Interviewer: The target is arabinoxylan arabinofuranohydrolase from Actinomycetes.

Target sequence: MTTIDRDAAAGPSGSASTVRGLLADPSLLVVDDRWYLYPTTDGSEGWAADAFHAWSSPDLVTWREEGEVLRLGRDVDWASDHAWAPAPFERDGVFYLYFTAEQSIGVARSDSPTGPFVDLGRPLVARGDYPGTAIDPSVFADDDGTVHLLWGNGVAHIVPLAPDLVSFDPAAVRSWTPAGFREAVSIHRHAGVCYATWSENDTREADYRVRWAQAPHPTGPWTDGGVLLEKRPELGILGTGHHAVHRVPGTDDWIIAYHRFAIPSGNGHRREVVFDRLHHLPGGGLVPVVPSLDHLRLPLPARPR

Starting minibinder sequence: MKEELKELVYKNLDEELQYMLDKLSKRYKDNEDDLLSYVVALMGIQLKRKGVDVDYSEIKKMSPEEAYEKYKKYLEK

This is the structural model for those sequences.
Amino acid sequence: MTTIDRDAAAGPSGSASTVRGLLADPSLLVVDDRWYLYPTTDGSEGWAADAFHAWSSPDLVTWREEGEVLRLGRDVDWASDHAWAPAPFERDGVFYLYFTAEQSIGVARSDSPTGPFVDLGRPLVARGDYPGTAIDPSVFADDDGTVHLLWGNGVAHIVPLAPDLVSFDPAAVRSWTPAGFREAVSIHRHAGVCYATWSENDTREADYRVRWAQAPHPTGPWTDGGVLLEKRPELGILGTGHHAVHRVPGTDDWIIAYHRFAIPSGNGHRREVVFDRLHHLPGGGLVPVVPSLDHLRLPLPARPR
Amino acid sequence: MKEELKELVYKNLDEELQYMLDKLSKRYKDNEDDLLSYVVALMGIQLKRKGVDVDYSEIKKMSPEEAYEKYKKYLEK
């Protein structure tokens, strides 16, 4: 058993992140009856992570460490550092991991949610190809079967991926700057409405937070919604952001995974992963998330035979 | 008292927001402080729908009781 014997955070009330460790930039995938979590390894002053790891859980509370799934340098020969913000995707039993490495975006492929992942052999989006910084990929699979790649710091970008999920037409890239945009853009659709969500402010600062907008289409036109998720200093909850939004398959239950400064003594380089429910208003709109010191237990149903 | 505030806000919400508060009340029945934070958030949404120029983020900085007292006349039908 490879137990992470780290006390990542213990709140004054005994509440803590359920997945142990200094971790940030979470994203999830549901495979069968388990959540798979792919985060950035945190805890260094330069955000100097060089590998990606996975955890799995039946309920977001009890976690199994699945281990290292992709290592820069060894498995990715065009980058050796700054392994950030992985975004998993699955189609037809093939698993894709989009990731940041040295301010470029890569993609690696596997037959398993835990690897081994095989890198494309070059960046999918290279440093300098587009305005802003090429970090923080996310994936949006729309109801029409189009799979979109999103990314950016400073400027948000979106492009339909080709059917191979590892290429795109550069002429199809669309770019915009949502209100207060810093980084970590993602899109999901609920009840016919597209929602864009992104981080505002500096991740090193306590006021790092998530904003949102809605539109009929993944390219807009966007109507600003304001703040979705922000700090609760009275509870010691700071630096909340870099989220991912996921639906529990087969249900209308939605979650937001995000990081915060690890409690009690974290900062923008010492963060921890937490989960909350995300609520949609029936007529459109998102209900602001109220972060707490409680954990979310969300069991997945057993897979039908 | 906290139950009274939830009821006072609830009856002044439109049907969509009442539905949402019903679901949140069930979900957060064992975390009353978090539930009151959602009550305040929904009150802010309702105020904006009534044309009151209020940032719900500003209301969140008040205690639930302070926020209700400040805006109750705009919230009431």
């Amino acid at each position: 058993m490879t137990t992470i014997d780290r006390d990542a955070a213990a709140g004054p009330s005994g509440s803590a992140s359920t997945v142990r460790g200094l971790l940030a930039d979470p994203s999830l995938l549901v495979v069968d009856d388990r959540w798979y979590l792919y985060p950035t390894t945190d805890g260094s002053e330069g955000w100097a992570a060089d590998a990606f790891h996975a955890w799995s859980s039946p309920d977001l509370v009890t976690w199994r460490e699945e281990g290292e799934v992709l290592r820069l340098g060894r498995d990715v020969d065009w980058a050796s550092d700054h392994a950030w913000a992985p975004a998993p995707f699955e189609r037809d039993g093939v698993f894709y991991l989009y990731f940041t490495a040295e301010q470029s975006i890569g993609v690696a492929r596997s037959d398993s949610p835990t690897g081994p992942f095989v890198d494309l052999g070059r960046p999918l989006v290279a440093r300098g190809d587009y305005p802003g910084t090429a970090i923080d990929p996310s994936v949006f699979a729309d109801d029409d079967g189009t799979v979109h790649l999103l990314w950016g710091n400073g400027v948000a970008h979106i492009v339909p991926l080709a059917p191979d999920l590892v290429s795109f037409d550069p002429a199809a890239v669309r770019s915009w700057t949502p209100a207060g945009f810093r980084e970590a853009v993602s899109i999901h659709r609920h009840a016919g409405v597209c929602y864009a969500t992104w981080s505002e402010n500096d991740t090193r600062e306590a006021d790092y937070r998530v904003r949102w907008a809605q539109a009929p289409h993944p390219t807009g036109p966007w109507t600003d919604g304001g703040v979705l998720l922000e700090k609760r200093p009275e509870l010691g909850i700071l630096g909340t952001g870099h989220h991912a939004v996921h639906r529990v398959p087969g249900t209308d239950d939605w979650i937001i995974a995000y990081h915060r400064f690890a409690i009690p003594s974290g900062n923008g380089h010492r963060r921890e992963v937490v989960f909350d429910r995300l609520h949609h208003l029936p007529g459109g709109g998102l209900v602001p998330v109220v972060p707490s010191l409680d954990h979310l237990r969300l069991p997945l149903p057993a897979r039908p035979r | 008292m906290k139950e009274e505030l939830k009821e006072l806000v609830y009856k002044n919400l439109d049907e969509e927001l009442q539905y949402m508060l019903d679901k949140l009340s069930k979900r957060y029945k064992d975390n009353e402080d978090d539930l009151l934070s959602y009550v305040v958030a929904l009150m802010g949404i309702q105020l904006k729908r009534k044309g009151v120029d209020v940032d719900y983020s500003e209301i969140k900085k008040m205690s639930p009781e302070e926020a209700y007292e400040k805006y109750k006349k705009y919230l009431e039908k």

All structures and binding effects discussed here are predicted rather than measured.

What do E16->D and A41->V do to the starting binder?

Designer: Computed binding goes up sharply, and both substitutions carry forward. In helix 2, the shorter D16 stays against target P282 but gives up a hydrogen bond to the G283 backbone. In helix 3, valine offers target P288 more nonpolar surface than alanine. Binder D34 and S37 also gain hydrogen bonds to target S292 and R232, respectively. Neither substitution can be credited alone.

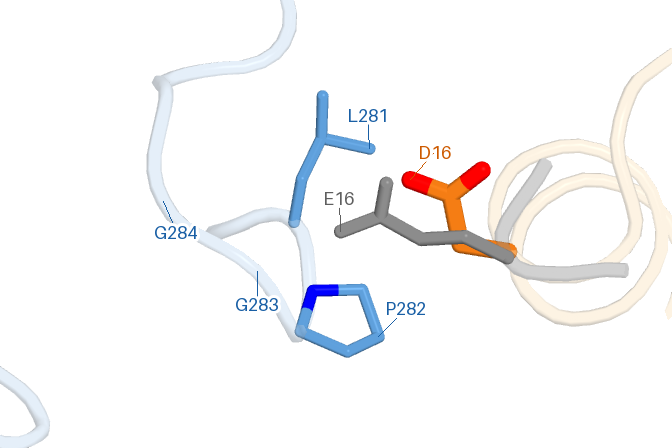
E16->D near target P282 and G283, with the old side chain gray, the new one orange and target residues blue. Only one of the repeated predictions is pictured each time, with dashes for its possible hydrogen bonds; the description keeps to bonds found in a majority of the models.

Interviewer: What about R49->W, in helix 3?

Designer: This design is expected to be a much weaker binder, so R49 stays. The arginine only grazes target L281, and the tryptophan version has no reliable placement on the target, so contacts don't explain the drop.

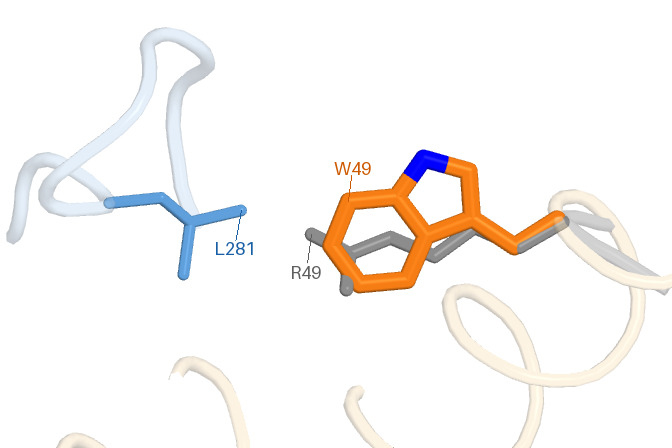
R49->W beside target L281, overlaid on the earlier pose.

Interviewer: And V41->S?

Designer: Computed binding goes down steeply, and valine remains. V41 rests against target P288, while the serine design's binding arrangement is uncertain. A small polar side chain is probably a poor partner for proline's nonpolar ring.

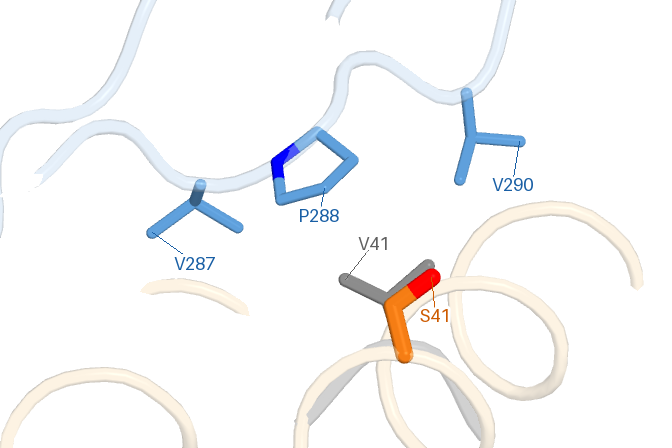
V41->S near target V287, P288 and V290, overlaid on the earlier pose.

Interviewer: How does S37->G fare, in the same helix?

Designer: It is expected to be a stronger binder and becomes the best design so far. Serine hydrogen-bonds to target R232 and lies against V290, whereas glycine hardly reaches V290. Binder Y38 gains contact with target V289, and binder R27 loses target H279. The helix may settle differently, though these contacts offer no clear cause.

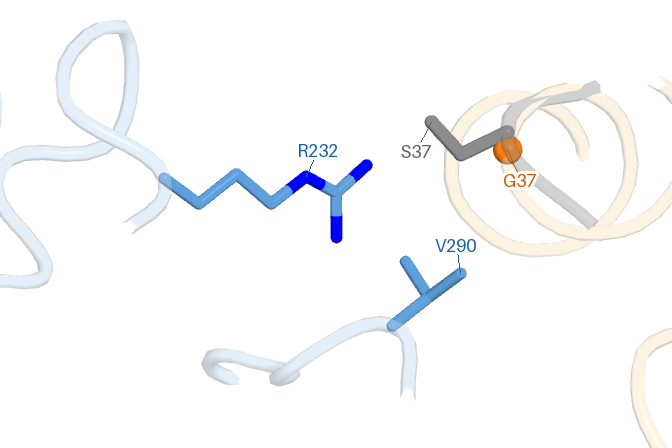
S37->G beside target R232 and V290.

Interviewer: What happens with G37->W?

Designer: Computed binding is about unchanged, so glycine stays. Tryptophan makes fuller contact with target V290, but binder Y38 loses target V289, and the backbone of binder D33 loses its hydrogen bond to target R232. Gains and losses may cancel, and small size is apparently not required here.

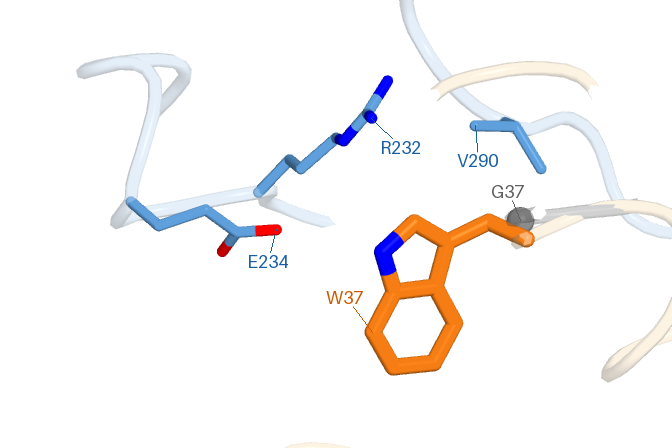
G37->W among target R232, E234 and V290.

Interviewer: And D16->Y?

Designer: A much weaker binder is expected, so D16 is retained. Aspartate sits against target P282, but with tyrosine no dependable complex emerges. An aromatic ring may be too bulky beside this target loop.

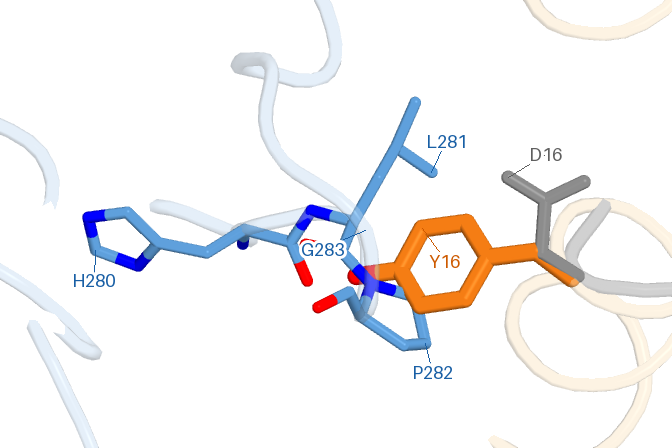
D16->Y near target L281 and P282, overlaid on the earlier pose.

Interviewer: What about D16->L with N31->Y?

Designer: Computed binding goes far down, and neither is kept. Beforehand, D16 meets target P282, and N31, in a binder loop, hydrogen-bonds to target D294. Both replacements are larger and less polar, but their contacts are uncertain and their effects can't be separated.

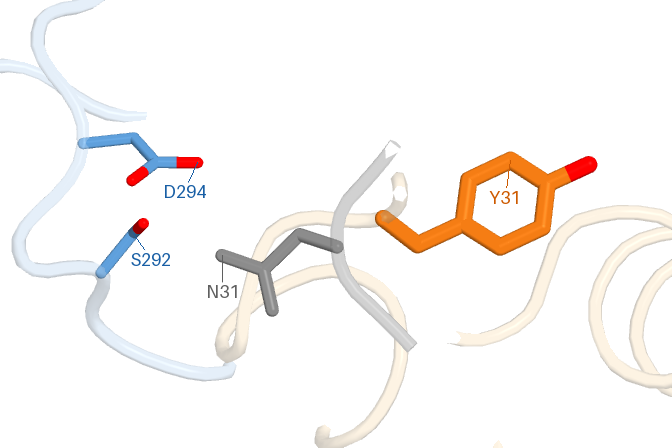
N31->Y near target S292 and D294, overlaid on the earlier pose.

Interviewer: And D16->E with Y28->S?

Designer: The pair is expected to make a far weaker binder and is dropped. Glutamate lengthens the side chain at target P282, while serine removes a helix 2 ring that brushes target R277 and H279. Either could be responsible, and there is no trustworthy bound structure to consult.

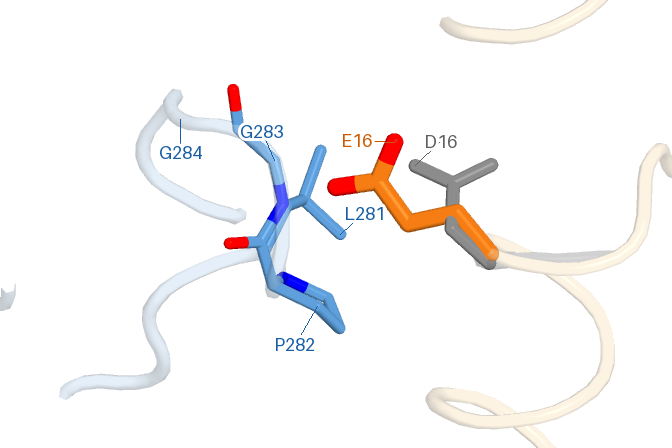
D16->E near target P282 and G283, overlaid on the earlier pose.

Interviewer: How do D34->M and K60->F compare with the best design so far?

Designer: Computed binding holds roughly level, so neither is adopted. D34 in helix 3 gives up a salt bridge to target R232 and a hydrogen bond to S292, but escapes the like charge of D294. K60 in helix 4 loses its salt bridge to target E230. Both new side chains meet target V290, and F60 also lies against R232. Added nonpolar contact plausibly offsets the lost polar bonds, which include binder Y38's bond to the target V290 backbone.

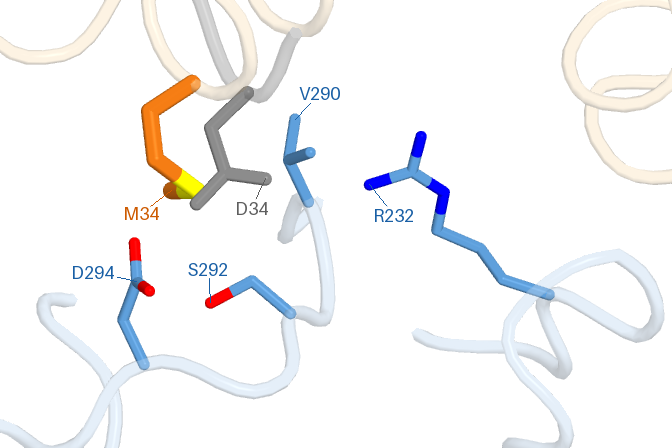
D34->M among target R232, V290, S292 and D294.

Interviewer: What do D16->Q and D34->E give?

Designer: Computed binding goes down a long way, and both aspartates stay. Glutamine removes the charge beside target P282, while glutamate lengthens the acid that pairs with target R232. The new design can't be positioned with confidence, leaving the cause open.

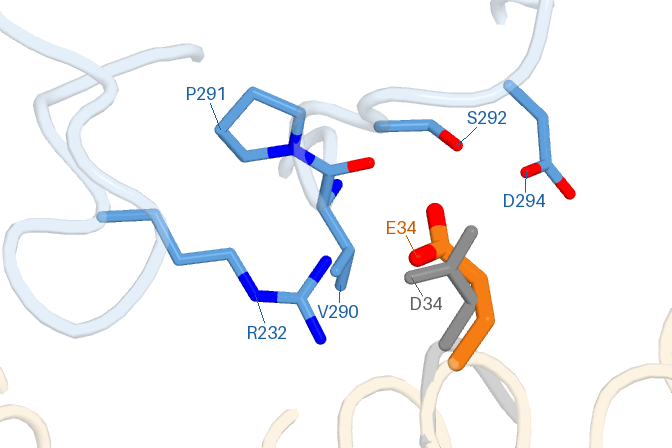
D34->E near target R232, S292 and D294, overlaid on the earlier pose.

Interviewer: And K60->R?

Designer: This is expected to bind about equally well, so it isn't carried forward. Arginine preserves lysine's positive charge, along with its contact and salt bridge with target E230, which fits the similar result.

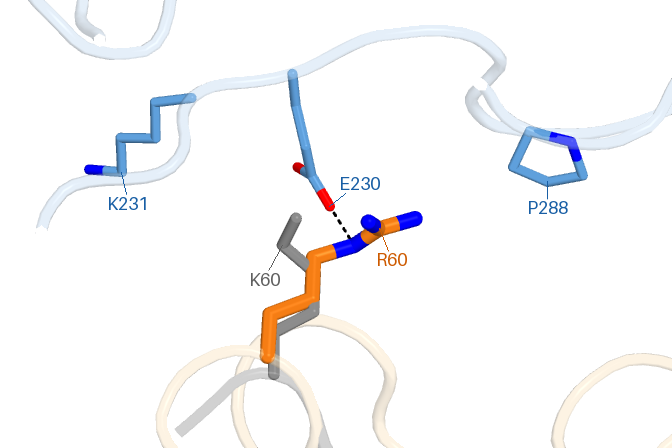
K60->R near target E230, K231 and P288.

Interviewer: What about L36->N with K60->L?

Designer: Computed binding goes up, making this the best design so far. Position 36, in helix 3, has no consistent target contact before or after. L60 leaves target E230 to lie against R232 and V290. Binder V41 now reaches target V290, and binder I45 and Y56 meet target P288, although binder D33 and D34 lose their polar bonds to target R232. Broader nonpolar contact may help, but the F60 design gains similar contacts without a predicted benefit, and neither substitution is isolated.

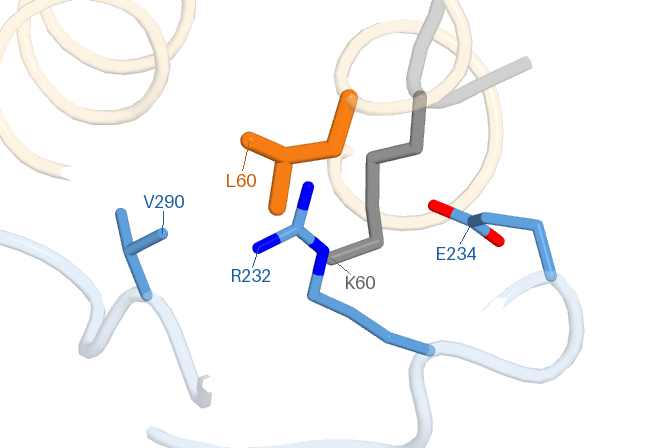
K60->L near target R232, E234 and V290, with the old binder overlaid on the new pose.

Interviewer: And M20->A with S57->A?

Designer: Computed binding scarcely moves, and neither is taken up. In helix 2, M20 contacts target L281 and V287, while alanine only skims L281. In helix 4, A57 keeps serine's contact and hydrogen bond with target E230, since that bond uses the binder's backbone.

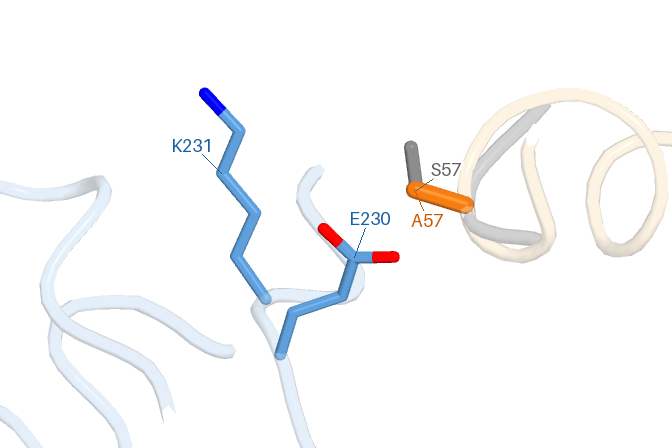
S57->A beside target E230 and K231.

Interviewer: What does K23->N do, in helix 2?

Designer: The design is expected to be a weaker binder, so lysine stays. K23 just reaches target D252, while asparagine has no lasting contact. Losing a positive charge near that acid may matter even without a salt bridge.

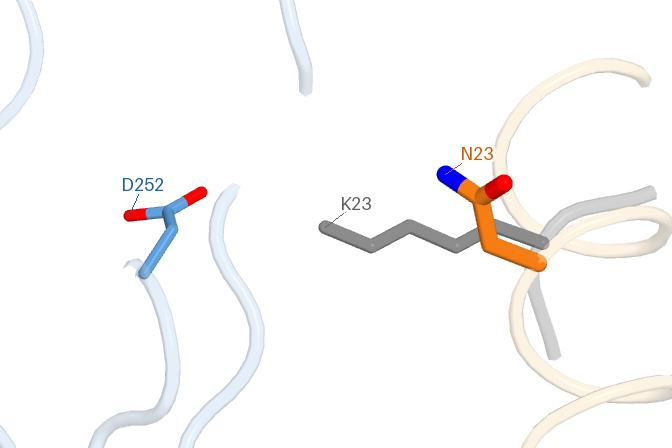
K23->N beside target D252.

Interviewer: How about Y28->N with R49->W?

Designer: Computed binding goes down markedly, and both are set aside. In the best design so far, Y28 lies against target H279 and hydrogen-bonds to it, and asparagine does neither. W49 contacts target L281 more fully than arginine. Losing the tyrosine may hurt, but R49->W is also heavily disfavored alone, so it could account for the drop.

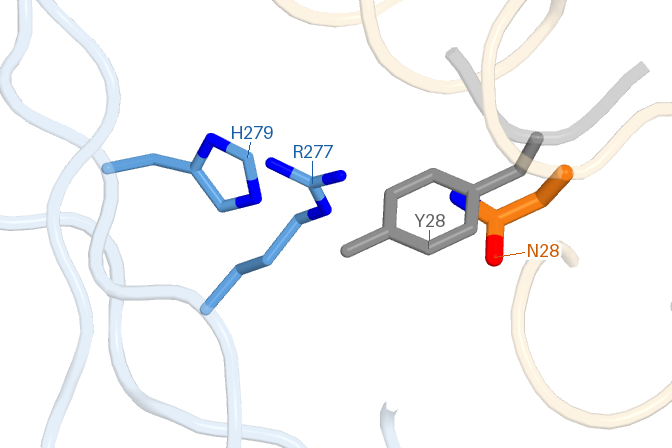
Y28->N near target R277 and H279.

Interviewer: And D16->E with R27->F?

Designer: A far weaker binder is expected, so neither is kept. E16 holds target P282 and regains the G283 backbone hydrogen bond. In helix 2, F27 meets target H279 instead of the like-charged R277 that arginine faces. Those changes look helpful, but binder L17, V41 and S57 lose their packing against target L281, V290 and E230, respectively. That suggests a wider shift in fit, which either substitution could cause.

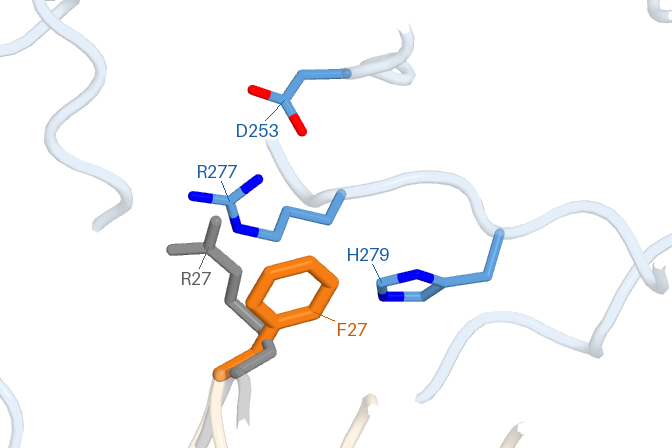
R27->F near target D253, R277 and H279.

Interviewer: Which design is best overall?

Designer: The one carrying E16->D, L36->N, S37->G, A41->V and K60->L. It is expected to be a much stronger binder than the start, and its interface is confidently predicted.

Its sequence: MKEELKELVYKNLDEDLQYMLDKLSKRYKDNEDDLNGYVVVLMGIQLKRKGVDVDYSEILKMSPEEAYEKYKKYLEK

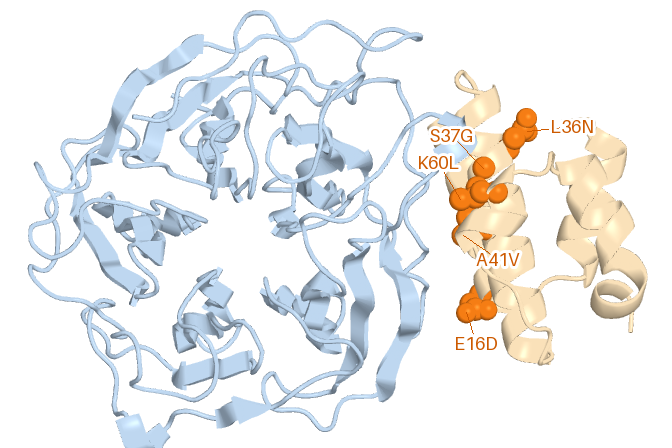
The whole final complex, with the target pale blue, the binder pale orange and side chains that differ from the start as orange spheres.

Interviewer: What does this target want from a binder?

Designer: The predictions favor nonpolar coverage of its loops. Binder V41, I45 and Y56 cover target P288, while binder Y38, V41 and L60 cover target V290, with Y38 also bonding to its backbone. Binder L17, Y19 and M20 meet target L281 and P282, and binder L24 and Y28 meet target H279.

On the binder, they also favor lysine at 23 and a short aspartate at 16. Every design replacing D16 has much lower computed binding, although only tyrosine appears alone. Position 37 accepts glycine or tryptophan, and the salt bridges from 34 and 60 seem dispensable when nonpolar contact grows. The predictions argue against serine at 41 and tryptophan at 49 and, less certainly, against removing the tyrosine at 28.